# Eighteen Millimetres of Nothing to Spare: Binding a Sm Domain-Containing ProteinPlease discard the title line above, which was a slip. The document starts here.

# Binding a Sm Domain-Containing Protein, Swap by Swap

A lone glutamate stands out on the target's binding face: an acidic side chain on a strand, with greasy residues on either side and a lysine close by. The target is a Sm domain-containing protein from Thermoactinomyces, and the binder is a minibinder of 82 residues. Structures and outcomes here are all computed, so the binding effects, however plausible, remain predictions and not measurements.

Target sequence: MNREQDQILSQLKEKGDTVKIYLVNGYQYQGKVNDFDKYTLSIEVDGEMFVISKKMVSTIEMSKPPEMF

Starting binder sequence: GEKLREKYIPIFDFETDEIVESLSVIISEKGLEKVRKVIEKYIKSKNPEEIAEKVKETLKKAKNVVIISSKYGSFEIEKELN

Backbone model:
């Protein structure tokens, strides 16, 4: 069960804040979380949409902790 | 004075997607950039506990940083003297 990650992603999608996502392969995306499902998330970076496997996500840099905690 | 901002940095286990460590900090842009470089340096090891350890070490050395660490509801506040 990965409820904590989904709670974070839900808040990021709702608030629309720009975040930085670090992937385990060394790639980074800085943009706004657009949507997510069981296996993936999408992030909009400078008008382009990227789809990322959730298992690739190592670290997120965001402005505030999720309010639901 | 240098601008400080509040940041939250969850670090996930790549196999379970569970939070291994999460850090709430009030930090300068210079301090944040040092944290970003540490993340970049250790991220390919695919060892989230090591990433968390190195980020915490970096934050403890930084001046003008207040660390609030929360893992499963725990809080830890550190204040560095100048």
């Amino acid at each position: 069960m990965n409820r904590e990650q989904d709670q974070i992603l839900s808040q990021l999608k709702e608030k629309g804040d720009t975040v930085k996502i670090y992937l385990v392969n060394g790639y980074q995306y800085q943009g706004k979380v657009n949507d997510f499902d069981k296996y993936t998330l999408s992030i909009e970076v400078d008008g382009e949409m990227f789809v990322i496997s959730k298992k690739m996500v190592s670290t997120i840099e965001m402005s505030k902790p999720p309010e639901m905690f | 004075g240098e601008k400080l901002r509040e940041k939250y940095i969850p670090i996930f286990d790549f196999e379970t997607d569970e939070i291994v460590e999460s850090l709430s900090v009030i930090i300068s842009e210079k301090g944040l950039e040092k944290v970003r470089k540490v993340i970049e340096k250790y991220i390919k090891s695919k060892n989230p506990e090591e990433i968390a350890e190195k980020v915490k070490e970096t934050l403890k050395k930084a001046k003008n940083v207040v660390i609030i660490s929360s893992k499963y509801g725990s809080f830890e506040i550190e204040k560095e003297l100048n």

That glutamate is the target's Glu61. In the starting model, the binder's Lys7 and Arg36 form salt bridges with it, and the binder's Leu32 rests against it. The binder's first strand (Tyr8, Pro10, Phe12) runs along the target's Ser58 to Met62, pairing through backbone hydrogen bonds. Its first helix (Leu32 to Lys44) covers the target's Tyr22 to Gln28. Each variant below is compared with the parent, the best design so far.

## Tyrosine 8 to serine, glutamate 40 to lysine, lysine 46 to leucine

Problem: Position 8 is on the binder's first strand, 40 on its first helix and 46 in a loop. What happens when all three swaps are made together?

Solution: The variant is predicted to be strongly deleterious, and the parent stays. In the parent, Tyr8 covers the target's Met62, Lys64, Pro65 and Pro66, Glu40 hydrogen-bonds to the target's Gln28, and Lys46 touches the target's Val24. The variant has no reliable modelled pose, so its new contacts are unknown. Serine is probably too small to replace tyrosine's broad ring, though the three swaps are not separated.

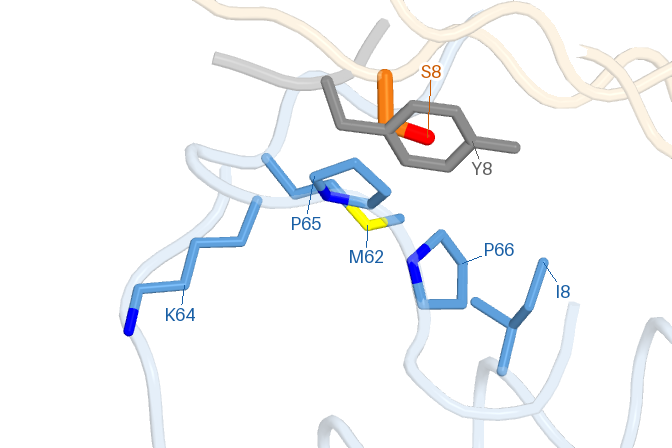
Tyrosine 8 to serine near the target's Ile8, Met62, Lys64, Pro65 and Pro66, with the old side chain gray, the new one orange and target residues blue. The close-ups each come from a single predicted structure, whose polar contacts are dashed; the description keeps to bonds found in a majority of the models.

## Phenylalanine 12 to leucine, glutamate 15 to serine, lysine 44 to arginine

Problem: Leucine is still greasy, and arginine still positive. Does this conservative-looking set hold up on the strand, the loop and the helix?

Solution: It ranks far worse than the parent, which is kept. Phe12 packs against the target's Gln5, Ile8, Val57 and Ile60, and Lys44 lies along the target's Asn25 and Gly26; Glu15 has no steady partner. The variant's pose cannot be trusted. Leucine lacks the aromatic ring, which may matter here, but the blame cannot be assigned to one swap.

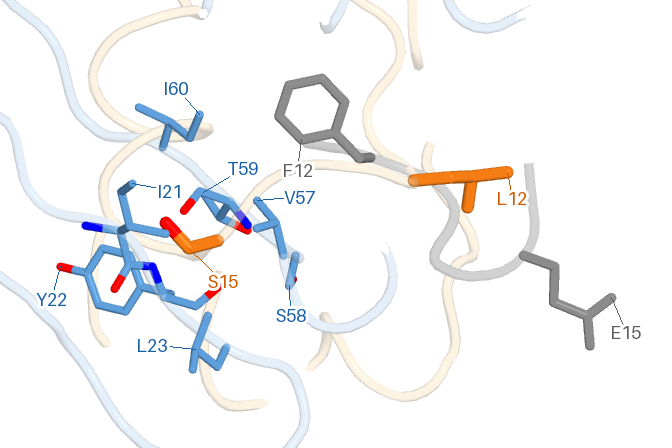
Phenylalanine 12 to leucine and glutamate 15 to serine, laid onto the earlier pose, near the target's Ile21, Tyr22, Leu23, Val57, Ser58, Thr59 and Ile60.

## Glutamate 6 to histidine, phenylalanine 12 to serine

Problem: Both positions are on the binder's first strand. How does the design fare with a ring added at 6 and one removed at 12?

Solution: This variant is predicted to be strongly deleterious, so the parent is unchanged. Glu6 only grazes the target's Met62, Ser63 and Pro65, whereas Phe12 fills a greasy patch around the target's Ile8, Val57 and Ile60. No dependable pose emerges for the variant. Small, polar serine probably leaves that patch poorly covered, although histidine 6 could contribute.

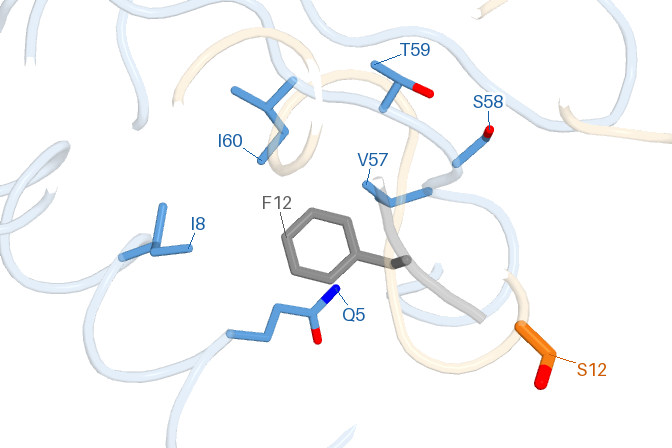
Phenylalanine 12 to serine, laid onto the earlier pose, near the target's Gln5, Ile8, Val57, Ser58, Thr59 and Ile60.

## Phenylalanine 12 to arginine, lysine 44 to leucine

Problem: Here a charge goes onto the strand and a charge leaves the helix. Does the exchange pay?

Solution: No; it ranks far worse, and the parent stands. Phe12 has the same greasy neighbors on the target as before, and Lys44 the target's Asn25 and Gly26. The model does not settle on a pose. A likely reason is that arginine's charge is costly beside the target's Ile8, Val57 and Ile60, but leucine 44 is not ruled out.

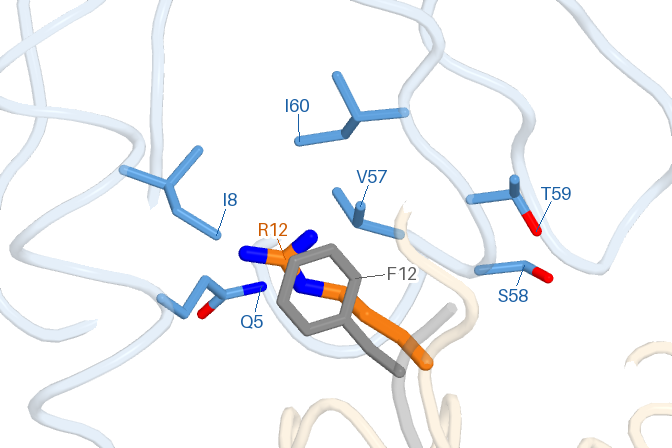
Phenylalanine 12 to arginine, laid onto the earlier pose, near the target's Gln5, Ile8, Val57, Ser58, Thr59 and Ile60.

## Glutamate 6 to phenylalanine, glutamate 40 to proline

Problem: Two acids are replaced, one on the strand by an aromatic, one within the helix by proline. What follows?

Solution: A strongly deleterious effect is predicted, and the parent is retained. Glu6 has only fleeting contact with the target's Met62, Ser63 and Pro65; Glu40 bonds to the target's Gln28. The variant's interface is not modelled with confidence. Proline tends to disrupt helices, a plausible cause, though phenylalanine 6 is untested alone.

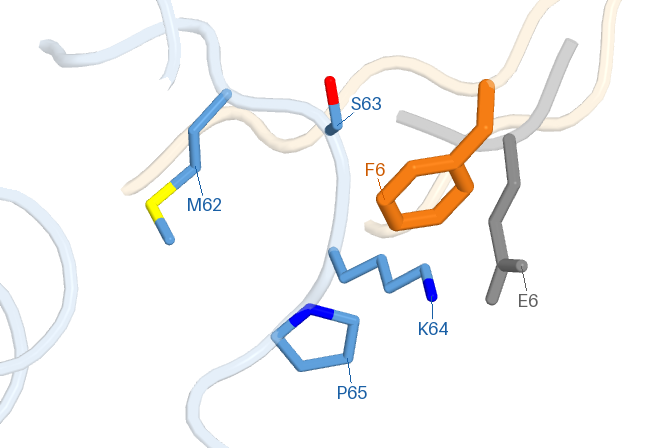
Glutamate 6 to phenylalanine, laid onto the earlier pose, near the target's Met62, Ser63, Lys64 and Pro65.

## Aspartate 17 to glutamine, isoleucine 19 to proline

Problem: Both swaps fall in one binder loop, facing the target's helical residues. Is the loop better or worse for them?

Solution: The pair is predicted to be beneficial, and this variant becomes the parent. Asp17 merely grazes the target's Asn2, Gln5, Lys54 and Lys55, while Gln17 packs on Gln5 and Lys54. Pro19 keeps isoleucine's contact with the target's Glu4. Phe12 loses its touch on the target's Ile8. Glutamine's longer side chain may explain the firmer contact, but the two swaps share the credit.

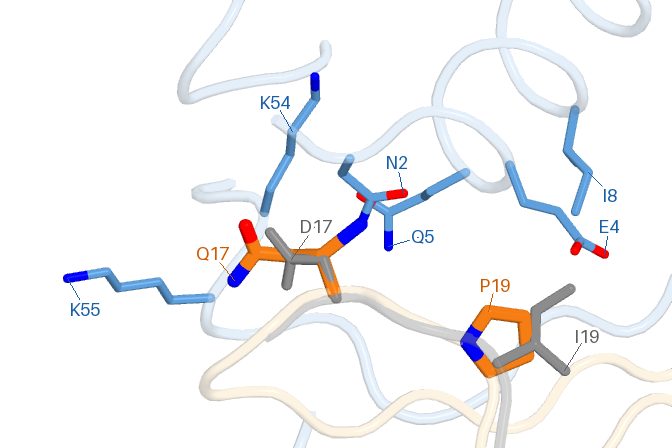
Aspartate 17 to glutamine and isoleucine 19 to proline near the target's Asn2, Glu4, Gln5, Ile8, Lys54 and Lys55.

## Isoleucine 11 to glutamate, lysine 44 to leucine

Problem: Acid replaces grease on the strand, and grease replaces a base on the helix. How does the new parent take it?

Solution: Badly: the variant ranks far worse and is not carried forward. Ile11 only skims the target's Ser58 and Thr59, and Lys44 packs on the target's Asn25 and Gly26. The variant has no reliable pose. Those contacts are too slight to explain so large a drop, and neither swap is isolated.

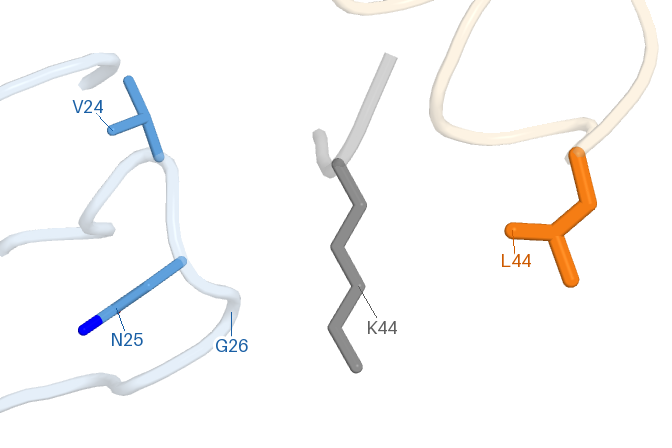
Lysine 44 to leucine, laid onto the earlier pose, near the target's Val24, Asn25 and Gly26.

## Glutamate 6 to aspartate, phenylalanine 12 to tryptophan, isoleucine 43 to tyrosine

Problem: Charge is kept at 6, aromaticity is kept at 12, and a ring arrives at 43 on the helix. Is that enough?

Solution: The variant is predicted to be strongly deleterious, leaving the parent in place. Phe12 packs on the target's Gln5, Val57 and Ile60, and Ile43 on the target's Tyr22, Leu23 and Ser58. The altered side chains cannot be placed with confidence. Tryptophan and tyrosine are both bulkier than what they replace, so crowding is a reasonable guess, not a demonstrated cause.

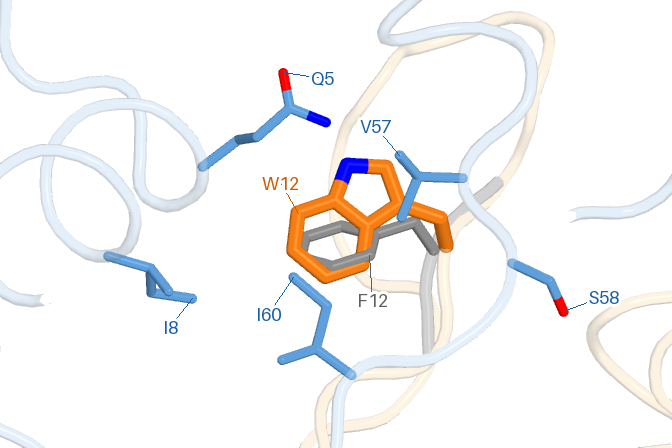
Phenylalanine 12 to tryptophan near the target's Gln5, Ile8, Val57, Ser58 and Ile60.

## Leucine 32 to serine, arginine 36 to lysine

Problem: Two helix positions near the target's acidic residue change, one losing grease and one keeping its positive charge. What is the result?

Solution: It ranks far worse, and the parent remains. Leu32 packs on the target's Glu61; Arg36 forms a salt bridge with that residue while lying near the like-charged Lys20. The variant yields no trustworthy pose. Serine offers much less greasy surface than leucine, which may be the weakness, but lysine 36 changes at the same time.

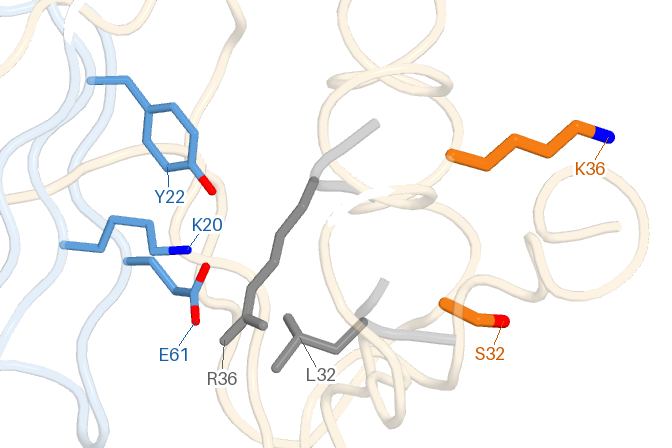
Arginine 36 to lysine and leucine 32 to serine, laid onto the earlier pose, near the target's Lys20, Tyr22 and Glu61.

## Arginine 36 to glutamine, lysine 71 to asparagine

Problem: Two positive charges go, one from the helix and one from a loop. Does the design need them?

Solution: The change is predicted to be roughly neutral, and the parent is kept. Gln36 replaces the salt bridge to the target's Glu61 with a hydrogen bond and packing. Asn71 loses Lys71's salt bridge with the target's Glu4, and Lys7 loses its own with Glu61. Gln36 also removes a positive charge near the target's Lys20, which may offset some of the losses.

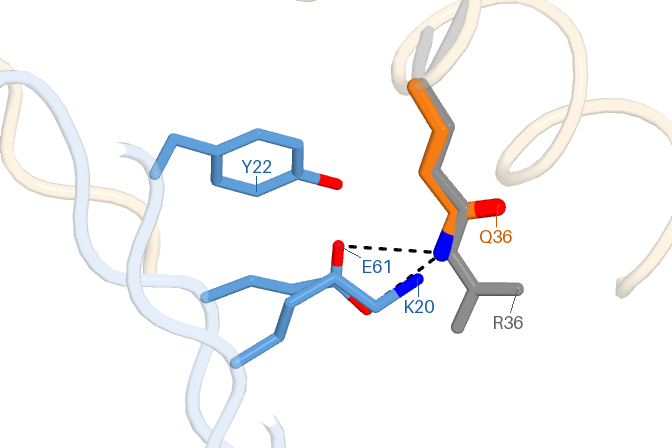
Arginine 36 to glutamine near the target's Lys20, Tyr22 and Glu61.

## Leucine 32 to lysine, glutamate 40 to leucine

Problem: On the helix, a base takes the place of grease at 32, and grease that of an acid at 40. Does it suit the target?

Solution: Not by this prediction, which is strongly deleterious; the parent stands. Leu32 packs on the target's Glu61, and Glu40 hydrogen-bonds to the target's Gln28. No confident arrangement is available for the variant. Leucine 40 cannot make a side-chain hydrogen bond, a possible cost, while lysine 32 might have been expected to suit an acid.

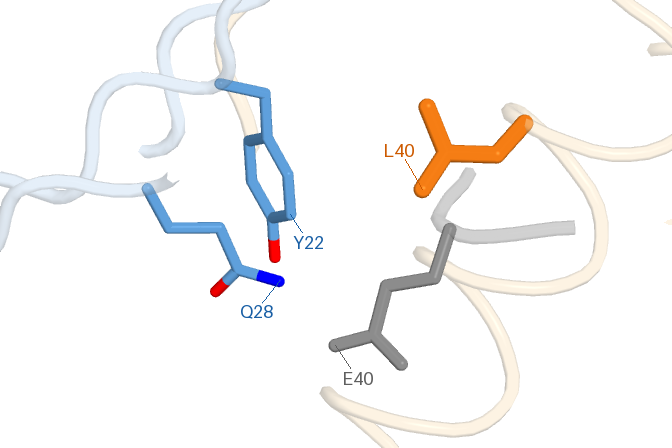
Glutamate 40 to leucine, laid onto the earlier pose, near the target's Tyr22 and Gln28.

## Proline 10 to leucine, phenylalanine 12 to leucine

Problem: Two strand positions both become leucine. Does the strand keep its grip?

Solution: The variant ranks worse, and the parent is unchanged. Both backbone hydrogen bonds survive, to the target's Ile60 and Ser58. Leu10 trades packing on the target's Ile8 and Ile60 for Met62, and Leu12 loses Phe12's packing on Gln5, Val57 and Ile60. Ile39 gains contact with Thr59. The lost side-chain packing probably outweighs that gain.

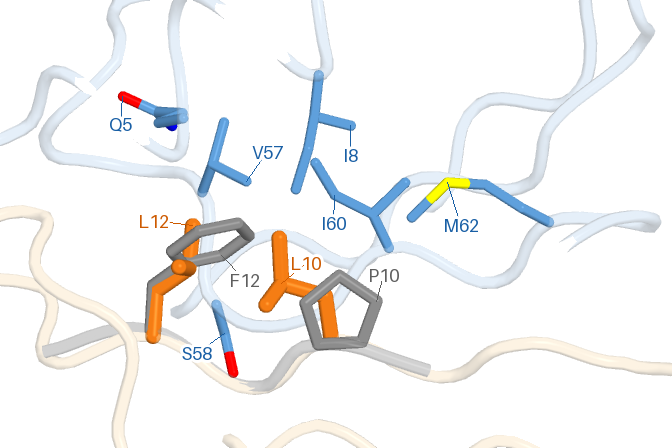
Proline 10 to leucine and phenylalanine 12 to leucine near the target's Gln5, Ile8, Val57, Ser58, Ile60 and Met62.

## Leucine 32 to phenylalanine, lysine 71 to alanine

Problem: A larger greasy side chain enters the helix, and a loop lysine is cut back. Where does that leave the design?

Solution: Far behind the parent, which stays. Leu32 packs on the target's Glu61 and Lys71 forms a salt bridge with the target's Glu4. The variant's pose is unreliable. Losing the lysine was tolerated alongside glutamine 36, so phenylalanine's extra bulk is the likelier suspect, though not a proven one.

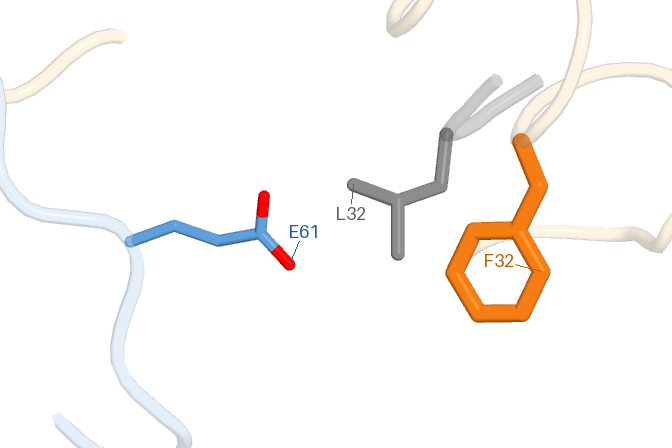
Leucine 32 to phenylalanine, laid onto the earlier pose, near the target's Glu61.

## Leucine 32 to tryptophan, isoleucine 43 to methionine

Problem: Two greasy helix residues become a large aromatic and a flexible chain. Is the interface better served?

Solution: It is predicted to be deleterious, and the parent is retained. Trp32 keeps packing on the target's Glu61 and adds a hydrogen bond. Met43 still touches Tyr22 but exchanges Leu23 and Ser58 for Gly26 and Gln28. Pro10 and Phe12 gain contacts with Thr59. The contacts listed do not account for the loss.

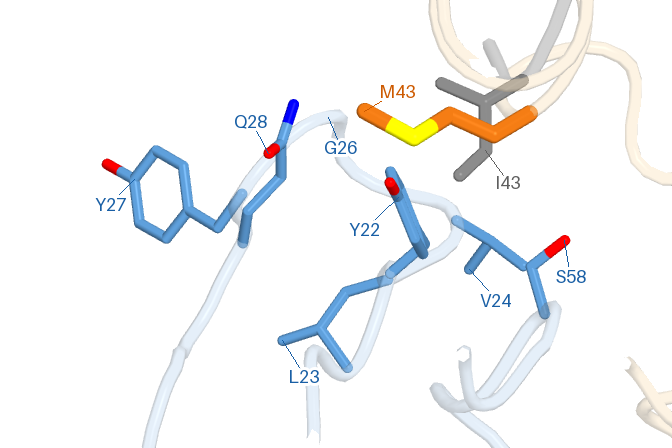
Isoleucine 43 to methionine near the target's Tyr22, Leu23, Val24, Gly26, Tyr27, Gln28 and Ser58.

## Phenylalanine 14 to proline, serine 22 to leucine, serine 69 to phenylalanine

Problem: A loop aromatic becomes proline, while two strand serines become greasy. What does the set do?

Solution: It ranks better and becomes the parent. Pro14 keeps Phe14's contact with the target's Val24. Leu22, where serine barely met Glu4, packs on the target's Pro66 and Phe69, and the binder's new Phe69 packs on the target's own Phe69. Lys7 and Tyr8 gain contacts with Ser63, and Pro10 with Met62. Added greasy surface probably helps, but the credit is shared.

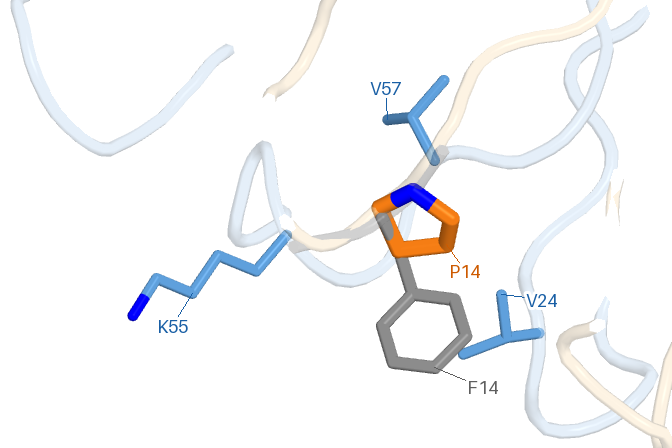
Phenylalanine 14 to proline near the target's Val24, Lys55 and Val57.

## Glutamate 6 to arginine, glutamate 40 to glutamine

Problem: One acid reverses its charge on the strand, and another becomes neutral on the helix. Does the parent gain?

Solution: No, the variant is predicted to be deleterious and is dropped. Arg6 grazes the target's Met62 and Ser63, just as glutamate does. Gln40 gives up Gln28 for packing on Tyr22 and a hydrogen bond to the backbone of Gly26. Tyr8 gains Phe69 but loses Met62, Gln17 gains Gln5, and Lys71 loses Phe69. With contacts both won and lost, the cause stays open.

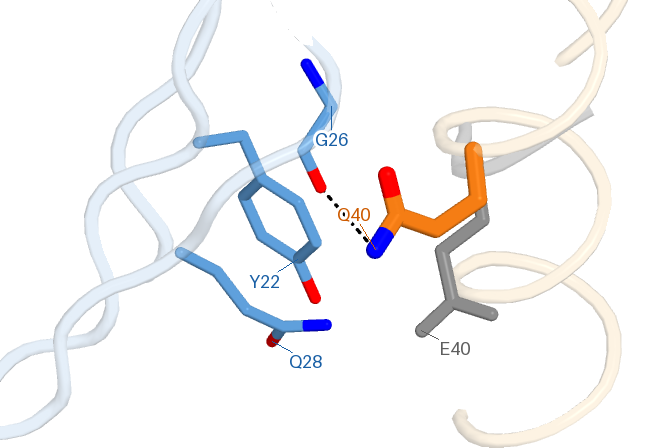
Glutamate 40 to glutamine near the target's Tyr22, Gly26 and Gln28.

## Tyrosine 8 to leucine, lysine 44 to arginine

Problem: Leucine keeps grease on the strand, and arginine keeps charge on the helix. Do these substitutes serve?

Solution: They rank far worse together, and the parent stands. Tyr8 covers the target's Met62 through Pro66, and Lys44 packs on Asn25. The variant's pose is not dependable. Leucine lacks tyrosine's aromatic ring, a plausible loss beside the target's prolines, though arginine 44 may share the blame.

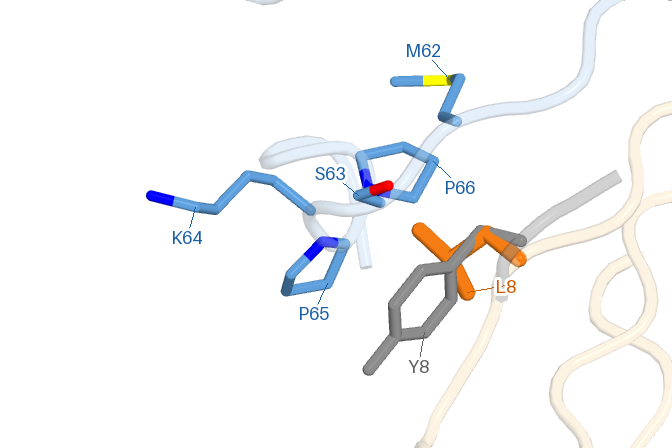
Tyrosine 8 to leucine, laid onto the earlier pose, near the target's Met62, Ser63, Lys64, Pro65 and Pro66.

## Proline 10 to alanine, isoleucine 43 to valine

Problem: Both swaps trim greasy side chains, on the strand and on the helix. Does less bulk help or hurt?

Solution: The pair is predicted to be beneficial, and it becomes the parent. Ala10 keeps the backbone hydrogen bond to the target's Ile60 but drops the packing on Ile8, Ile60 and Met62. Val43 still packs on Ser58. Gln17 gains Gln5 and Glu40 gains Tyr22, while Phe12 loses Ile8, Val57 and Ser58. More packing is lost than gained, so the contacts do not explain the improvement.

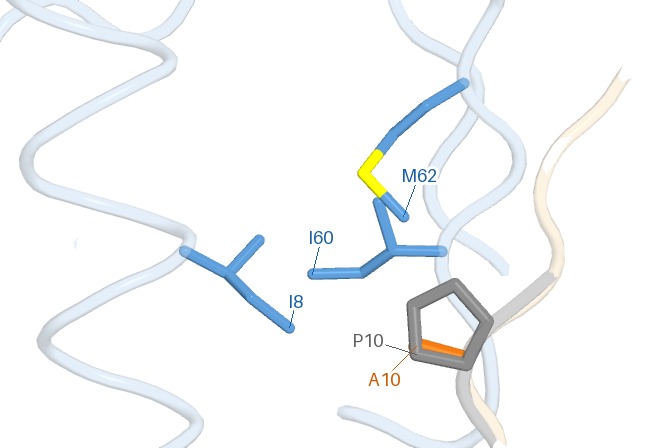
Proline 10 to alanine near the target's Ile8, Ile60 and Met62.

## The overall best

The last variant is the overall best, and is predicted to rank far better than the starting design. It carries glutamine 17, proline 19, proline 14, leucine 22, phenylalanine 69, alanine 10 and valine 43.

Final binder sequence: GEKLREKYIAIFDPETQEPVELLSVIISEKGLEKVRKVIEKYVKSKNPEEIAEKVKETLKKAKNVVIIFSKYGSFEIEKELN

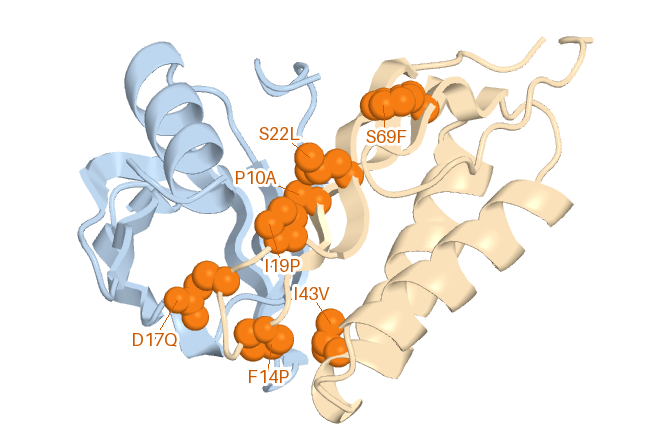
The whole final complex, with the target pale blue, the binder pale orange and the side chains that differ from the start shown as orange spheres.

## What this target wants from a binder

The predictions favor a first strand that pairs with the target's Ser58 to Met62 and carries two aromatics. Tyrosine at 8 covers Met62 to Pro66, and phenylalanine at 12 reaches Gln5 and Ile60. Every replacement tried at either position ranks worse, though always alongside other swaps. Between them, a small alanine at 10 is acceptable.

On the helix, they favor leucine at 32, glutamate at 40 beside the target's Tyr22 and Gln28, and lysine at 44; no substitute tried at these positions ranks better, again only in combinations. Valine at 43 belongs to a favored pair, while tyrosine and methionine there appear only in losing sets. Position 36 seems more forgiving: glutamine can stand in for arginine near Glu61, at least together with asparagine 71.

At the edges, glutamine 17 and proline 19 are favored as a pair, and proline 14, leucine 22 and phenylalanine 69 as a trio. What to avoid, with the same caution about combinations, is small or charged residues at 12, proline at 40, and oversized side chains at 32.